The target is a copper/zinc superoxide dismutase (SODC) from Actinoalloteichus, one of a family of enzymes that convert superoxide into oxygen and hydrogen peroxide.

Target sequence: MVPTGSKVAVTAWGLWDGRTNIVLGVTGLTPGHAYGAHLHQEPCGDEPEDAGPHYQNEVDPVQPSVDPAYANPENEVWLDFTPDADGEAVAMTSVGWRPTGSERRSVVIHAHHTATGEGEAGTAGERLACVTVRA

The site spans a set of strands and their adjoining loops. One part lies against the first helix and second strand of a 66-residue minibinder, and the other receives the binder's C-terminal tail.

Starting binder sequence: DRIVEFEIDLPRSEFTMEVFAREIIRALRDFPGVQELQIESIEESAGRVRVRLRARYNSGARLRIF

Predicted complex (target, then binder):
């Protein structure tokens, strides 16, 4: 689902009012396939789980977090996308806070669009690929 | 590690997150691999927004596929 030769670019910038804008660009992915993508706490490692959980501005005391009060696009960074016919996509979002505590984190691409329902919120299936970012 | 600096310069009337995102992707397609992007400056003048960016990449460092 993520072919060799796929490319990804991530940029994030803060605004003076405390908001953060994040943009994900991808090329070489499967046209028409719904992917989930999220900011994760840790840089990428050799294993999918090394990226850790989603970064949450307000941390869910129950882990793994599947409660929509915490796992939602205002409390996390969600960058879901569906590549066009050329295998390209751009996802963008804005959150009202800035990540703290670390200078390096990751964006992880998942096999499905992110679920929003109770008991499954924030889940998007298998971790397919990871890129380390400064966010 | 290598560093690439580039600039995105758009009319303010066209400066939306979507257009900016598309320009970022266009600018980075020649620099494959893991990117660390930093906004060096954002300037608005004469009806235009000029964003200077710094990308750090390693041609051996790439999207990690599992």
């Amino acid at each position: 689902m993520v072919p060799t030769g796929s490319k990804v670019a991530v940029t994030a910038w803060g605004l003076w009012d405390g908001r953060t804008n994040i943009v994900l660009g991808v090329t070489g992915l499967t046209p028409g396939h719904a992917y989930g993508a999220h900011l994760h706490q840790e840089p990428c490692g050799d294993e999918p789980e090394d990226a850790g959980p989603h970064y949450q501005n307000e941390v869910d005391p129950v882990q793994p977090s599947v409660d929509p009060a915490y796992a939602n696009p205002e409390n996390e960074v969600w960058l879901d996308f569906t590549p066009d016919a050329d295998g390209e996509a751009v996802a963008m979002t804005s959150v009202g806070w800035r990540p703290t505590g670390s200078e390096r984190r990751s964006v992880v691409i998942h096999a499905h669009h992110t679920a929003t329902g109770e008991g499954e919120a924030g889940t998007a299936g298998e971790r397919l690929a990871c890129v380390t970012v400064r966010a | 590690d290598r560093i690439v600096e580039f600039e995105i310069d758009l009319p303010r009337s066209e400066f939306t997150m979507e257009v900016f995102a598309r320009e970022i992707i266009r600018a980075l397609r020649d620099f494959p691999g893991v990117q660390e992007l930093q906004i060096e400056s954002i300037e608005e003048s004469a009806g235009r927004v000029r964003v200077r960016l710094r990308a750090r990449y390693n041609s051996g460092a790439r999207l990690r596929i599992f």

The binder's helix initially covers target Thr11, Trp13, Val23, Val90 and Met92, while its tail runs along target Leu128 to Cys130. Each step makes one or two replacements in the template, the best design so far. All structures, and all gains, losses or ties in binding, are computed rather than measured.

## Step 1: Positions 25 and 61

Changing binder Ile25 to Lys and Ala61 to Arg is expected to reduce affinity. In the template, Ile25 rests against target Gly25 and Val90, whereas Ala61 has no stable partner. The variant cannot be placed reliably on the target. A charge on a nonpolar patch is a plausible cause, although the two effects cannot be separated. Neither replacement is kept.

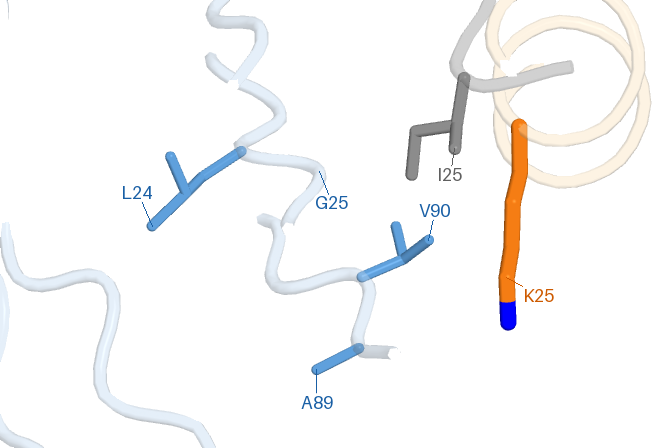
Binder Ile25 to Lys near target Gly25 and Val90, with the old side chain gray, the new one orange and target residues blue. Only one of the repeated predictions is pictured each time, with dashes for its possible hydrogen bonds; some don't hold up in repeat predictions, and the text doesn't count them.

## Step 2: Positions 20 and 28

With the helix replacements Phe20 to Met and Leu28 to Tyr, computed binding goes up sharply. Met20 lies against target Trp13, as Phe20 did. Leu28 only grazed target Ala9, but Tyr28 packs against it and hydrogen-bonds to target Thr11. Nearby, binder Leu37 trades packing on Thr11 for a backbone hydrogen bond.

Tyrosine's ring and hydroxyl seem well suited to this partly polar surface, though Met20 may share the credit. Both replacements enter the template.

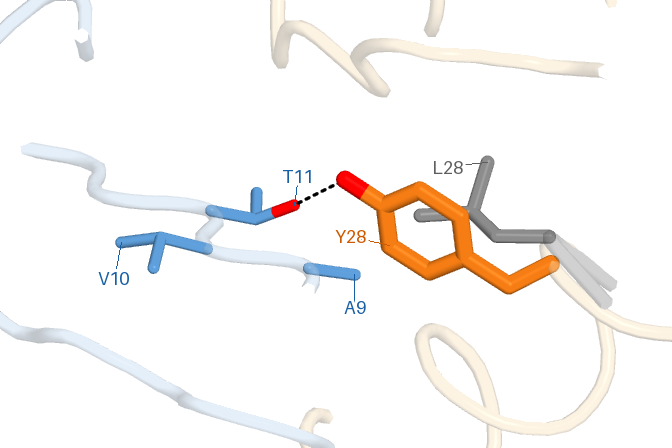
Binder Leu28 to Tyr beside target Ala9, Val10 and Thr11.

## Step 3: Positions 24 and 63

The combination of Ile24 to Val and Leu63 to Tyr gives a poorer predicted binder and is dropped. Ile24 touches target Thr11 and Trp13, but the shorter valine reaches only Thr11. In the tail, Tyr63 retains leucine's contacts with target Val8 and Ala129 and forms a hydrogen bond to Ser6. Although the tail also gains backbone hydrogen bonds, these may not repay the lost packing on tryptophan.

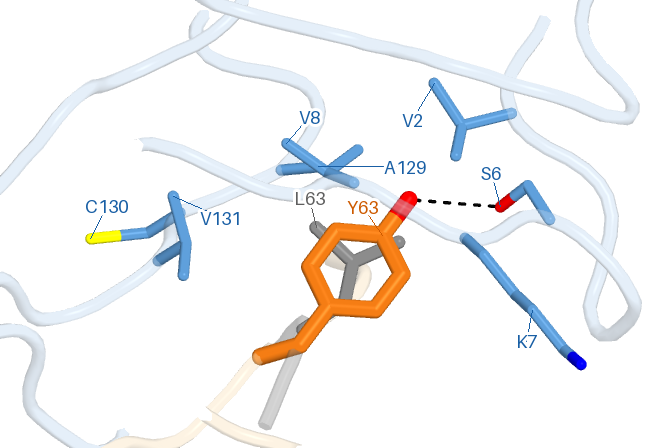
Binder Leu63 to Tyr among target Ser6, Val8 and Ala129.

## Step 4: Position 64

On its own, binder Arg64 to Asn leaves computed binding about the same. Arginine's salt bridge to target Asp46 gives way to a hydrogen bond with the backbone of target Gly45, while the main-chain bond to target Cys130 persists. The salt bridge therefore appears replaceable. The template keeps Arg64.

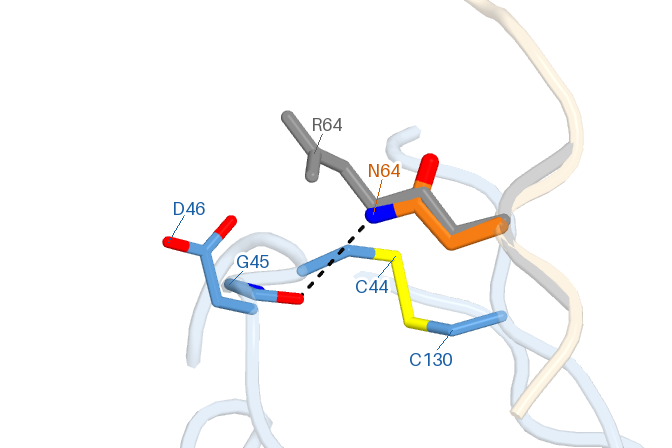
Binder Arg64 to Asn with target Gly45, Asp46 and Cys130.

## Step 5: Positions 28 and 39

A binder carrying Tyr28 to Leu and Ile39 to Val ranks far worse. Leu28 still meets target Ala9 but has no hydroxyl to bond with Thr11. Ile39 packed against target Thr11 and Trp13, whereas Val39 merely brushes Thr11 and Ala12, and the binder shifts position. Both replacements remove support around the same threonine, so either could contribute. The template stands.

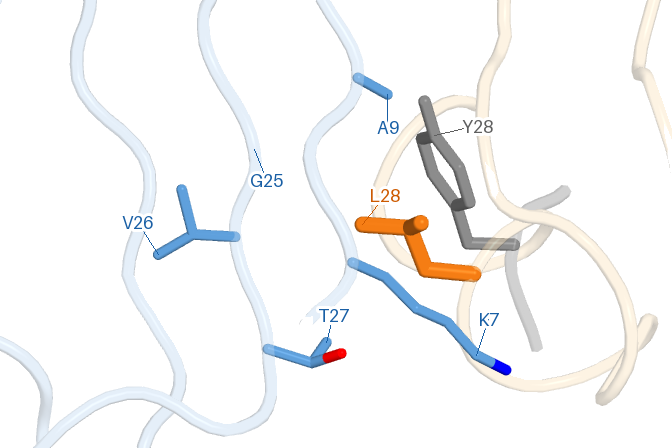
Binder Tyr28 to Leu near target Ala9, Gly25 and Thr27, with the old binder superimposed on the new pose.

## Step 6: Positions 56 and 63

Computed binding goes down with binder Arg56 to Trp and Leu63 to Val. The first removes a positive charge near target Arg134 but establishes no lasting contact. The second exchanges leucine's packing on target Ser6, Val8 and Ala129 for contact with Val131. The loss of that packing may outweigh any relief from repulsion, and the pair is discarded.

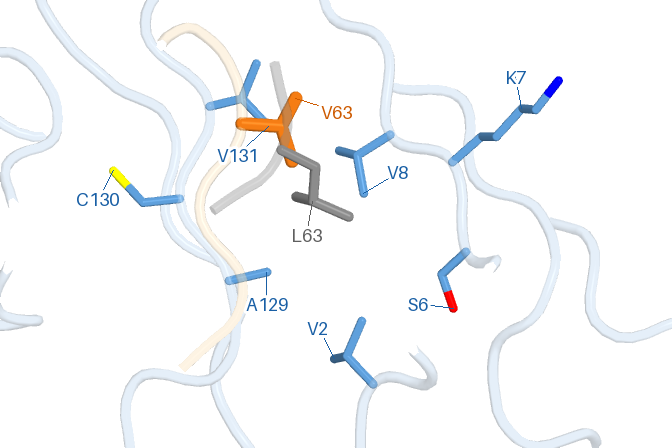
Binder Leu63 to Val among target Ser6, Val8, Ala129 and Val131.

## Step 7: Positions 17 and 24

Together, binder Met17 to Leu and Ile24 to His are expected to reduce affinity greatly. Met17 lies among target Trp13, Asn21, Met92 and Ser94, and Ile24 covers target Thr11 and Trp13. No dependable model of the new complex emerges. Branched leucine may fit less well than flexible methionine, or polar histidine may be a poor substitute for isoleucine. Neither is adopted.

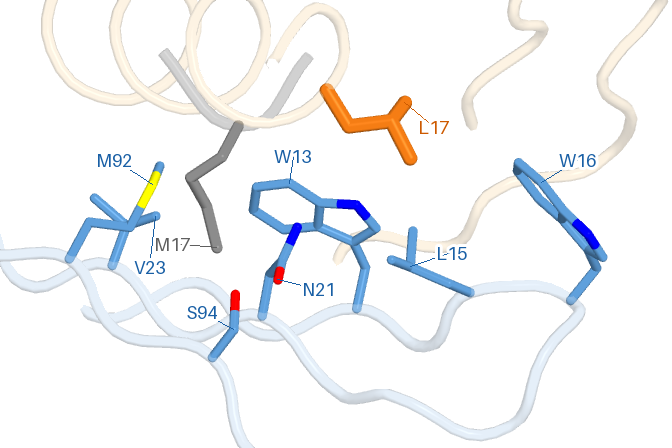
Binder Met17 to Leu near target Trp13, Asn21, Met92 and Ser94.

## Step 8: Positions 17 and 64

Pairing Met17 to Lys with Arg64 to Asn makes a far poorer predicted binder, with no well-defined position on the target. Because Asn64 alone is neutral in step 4, despite losing the salt bridge, suspicion falls on Lys17. Its charge may be hard to accommodate where methionine lay against target Trp13 and Met92. The template is unchanged.

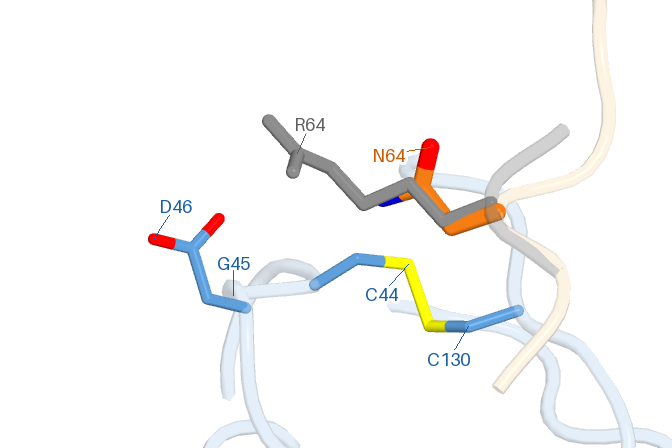
Binder Arg64 to Asn beside target Cys44, Gly45, Asp46 and Cys130.

## Step 9: Positions 18 and 61

The binder ranks about the same after Glu18 to Gln and Ala61 to Leu. Charged or neutral, residue 18 only skims target Met92. Leu61 packs against target Thr132, which alanine scarcely reached, but the pair brings no net benefit. Both positions seem peripheral, and the template retains Glu18 and Ala61.

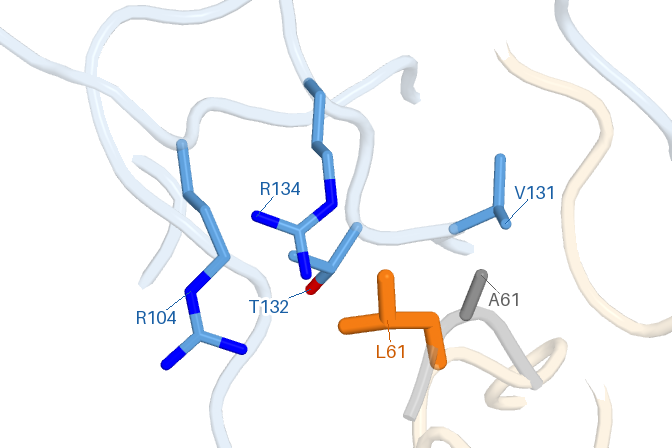
Binder Ala61 to Leu near target Val131 and Thr132.

## Step 10: Position 21

The single replacement Ala21 to Met sends computed binding steeply down and is not kept. Alanine's methyl group sits between the binder's helix and target Val23 and Met92. The variant has no trustworthy placement, so its contacts are unknown. Methionine matches these neighbours in hydrophobicity, but there is probably too little room for it.

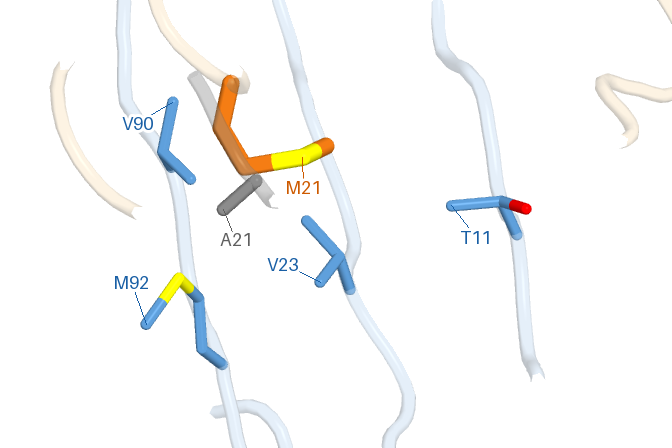
Binder Ala21 to Met facing target Val23, Val90 and Met92.

## Step 11: Positions 17 and 24

With Met17 to Glu and Ile24 to Phe, the binder ranks far worse. Both original residues lean on target Trp13, and the variant finds no convincing bound arrangement. Glutamate may pay a penalty for shedding water, or the phenyl ring may crowd the space that isoleucine filled. Both replacements are set aside.

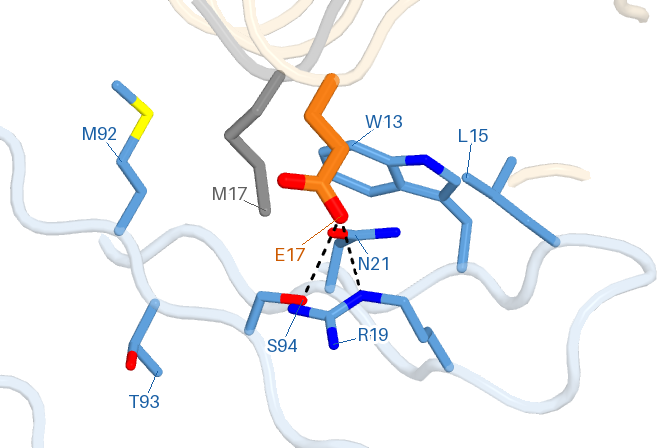
Binder Met17 to Glu near target Trp13, Asn21 and Met92.

## Step 12: Position 66

Changing the binder's last residue, Phe66 to Asp, is expected to reduce affinity severely. Phenylalanine nestles among target Glu47, Pro48 and Arg127 to Cys130, and its backbone hydrogen-bonds to that of Leu128. The variant cannot be positioned with confidence. Aspartate lacks the ring's broad surface and would bring extra negative charge near Glu47, either of which could loosen the tail. Phe66 stays.

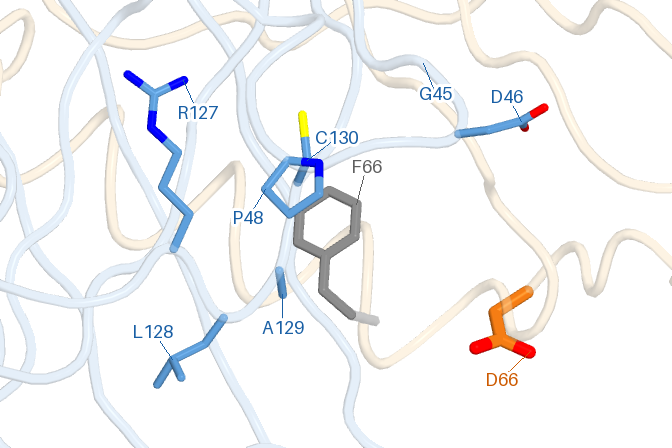
Binder Phe66 to Asp near target Pro48, Arg127 and Leu128, with the variant superimposed on the earlier design's pose.

## Step 13: Positions 37 and 38

Leu37 to Ala and Gln38 to Asn, both in the second strand, yield a far poorer predicted binder whose placement is uncertain. In the template, Leu37 makes a backbone hydrogen bond to target Thr11, and Gln38 hardly reaches target Arg134. Since alanine could make the same bond, these contacts do not explain the loss. The pair is rejected.

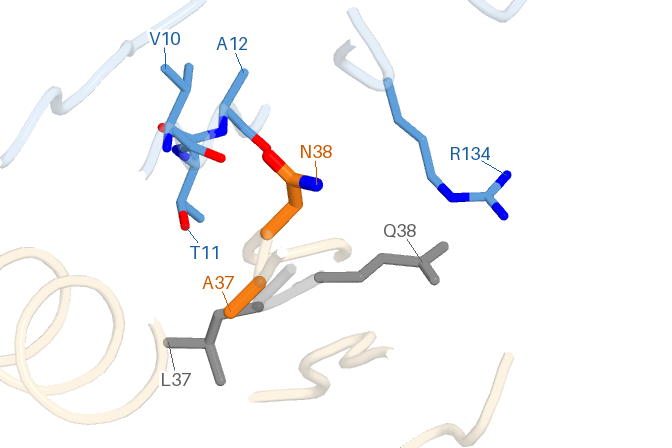
Binder Leu37 to Ala and Gln38 to Asn near target Thr11 and Arg134, with the variant overlaid on the earlier design's pose.

## Step 14: Position 37

Binder Leu37 to Pro ranks far worse and is not retained. No reliable complex shows what becomes of the backbone bond to target Thr11. Proline has no amide hydrogen and tends to distort strands. Given the alanine variant in step 13, leucine's side chain may also help hold this part of the binder in shape.

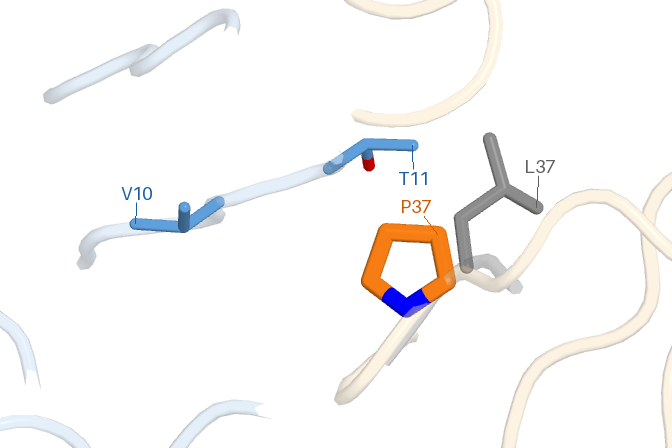
Binder Leu37 to Pro beside target Val10 and Thr11.

## Step 15: Position 21

Computed binding falls markedly with binder Ala21 to Leu, so the template keeps alanine. As with methionine, a larger side chain facing target Val23 and Met92 leaves the binding arrangement unresolved. Similar results for a flexible residue and a branched one suggest that size is the obstacle.

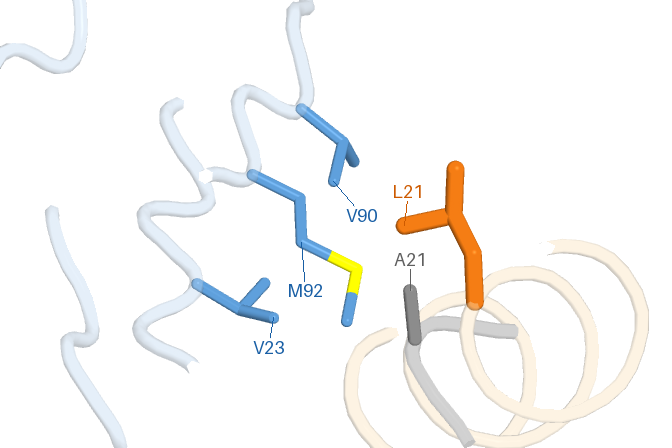
Binder Ala21 to Leu opposite target Val23, Val90 and Met92.

## Step 16: Position 17

Binder Met17 to Asn is expected to enhance affinity. Methionine packed against target Trp13, Asn21, Met92 and Ser94. Asparagine instead hydrogen-bonds to target Trp13, Asp17 and Asn21, while touching Leu15. Its short, neutral amide can both donate and accept hydrogen bonds, which may explain why it suits this polar edge better than leucine, lysine or glutamate appears to. Asn17 joins the template.

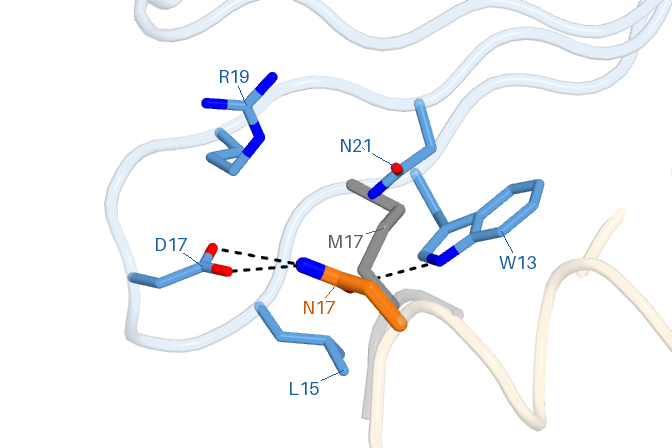
Binder Met17 to Asn among target Trp13, Leu15, Asp17 and Asn21, with the old binder overlaid on the new pose.

## Step 17: Positions 21 and 35

Ala21 to Gly together with Gln35 to Val produces a better predicted binder. In the current template Ala21 rests on target Trp13, whereas glycine makes only glancing contact with Trp13 and Met92. Val35 lies against target Lys7, as glutamine did.

The contacts offer no clear explanation. Glycine may let the helix settle closer, and valine favors strand conformations, but neither is tested alone. Both are carried forward.

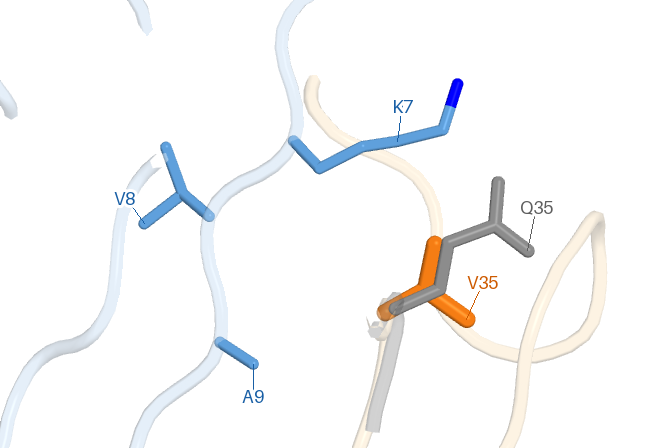
Binder Gln35 to Val beside target Lys7, Val8 and Ala9.

## The resulting design

The best design overall comes from step 17 and ranks far better than the starting binder. It carries Met17 to Asn, Phe20 to Met, Ala21 to Gly, Leu28 to Tyr and Gln35 to Val, and its interface is predicted with confidence.

Final binder sequence: DRIVEFEIDLPRSEFTNEVMGREIIRAYRDFPGVVELQIESIEESAGRVRVRLRARYNSGARLRIF

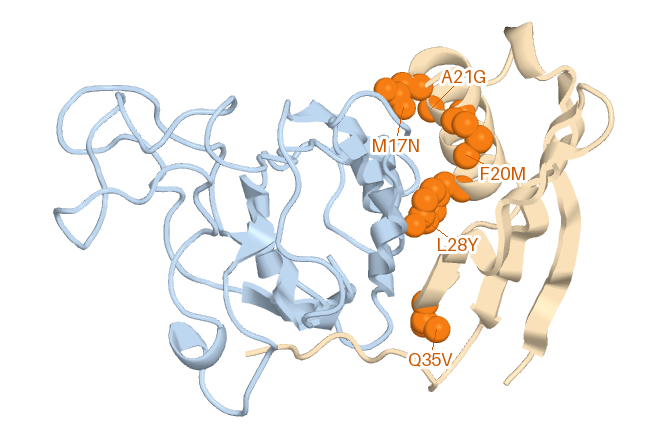
The final complex, with the target pale blue, the binder pale orange and side chains that differ from the start shown as orange spheres.

## What the target favors

Along the binder's helix, the predictions favor hydrophobic packing flanked by hydrogen bonds. At one end, neutral Asn17 bonds to target Asp17 and Asn21. At the other, Tyr28 covers target Ala9, Val23 and Val90 and bonds to Thr11 and the nearby backbone. Between them, Met20 and Ile24 meet target Trp13, Ile25 meets target Val90 and Met92, and position 21 stays small. Of the retained replacements, only Asn17 shows its predicted benefit in isolation.

In the binder's second strand, the favored arrangement has Val35 against target Lys7, a backbone bond from Leu37 to target Thr11, and Ile39 reaching target Trp13. In the tail, it has Leu63 against target Val8 and Ala129, aromatic Phe66 beside target Pro48, and backbone pairing with target Leu128 and Cys130. Binder positions 18, 61 and 64 tolerate some variation.

The predictions argue most directly against bulk at binder position 21, proline at 37 and aspartate at 66. Paired replacements also caution against charge at 17 or 25, and against giving up Ile24, Tyr28, Leu37, Ile39 or Leu63.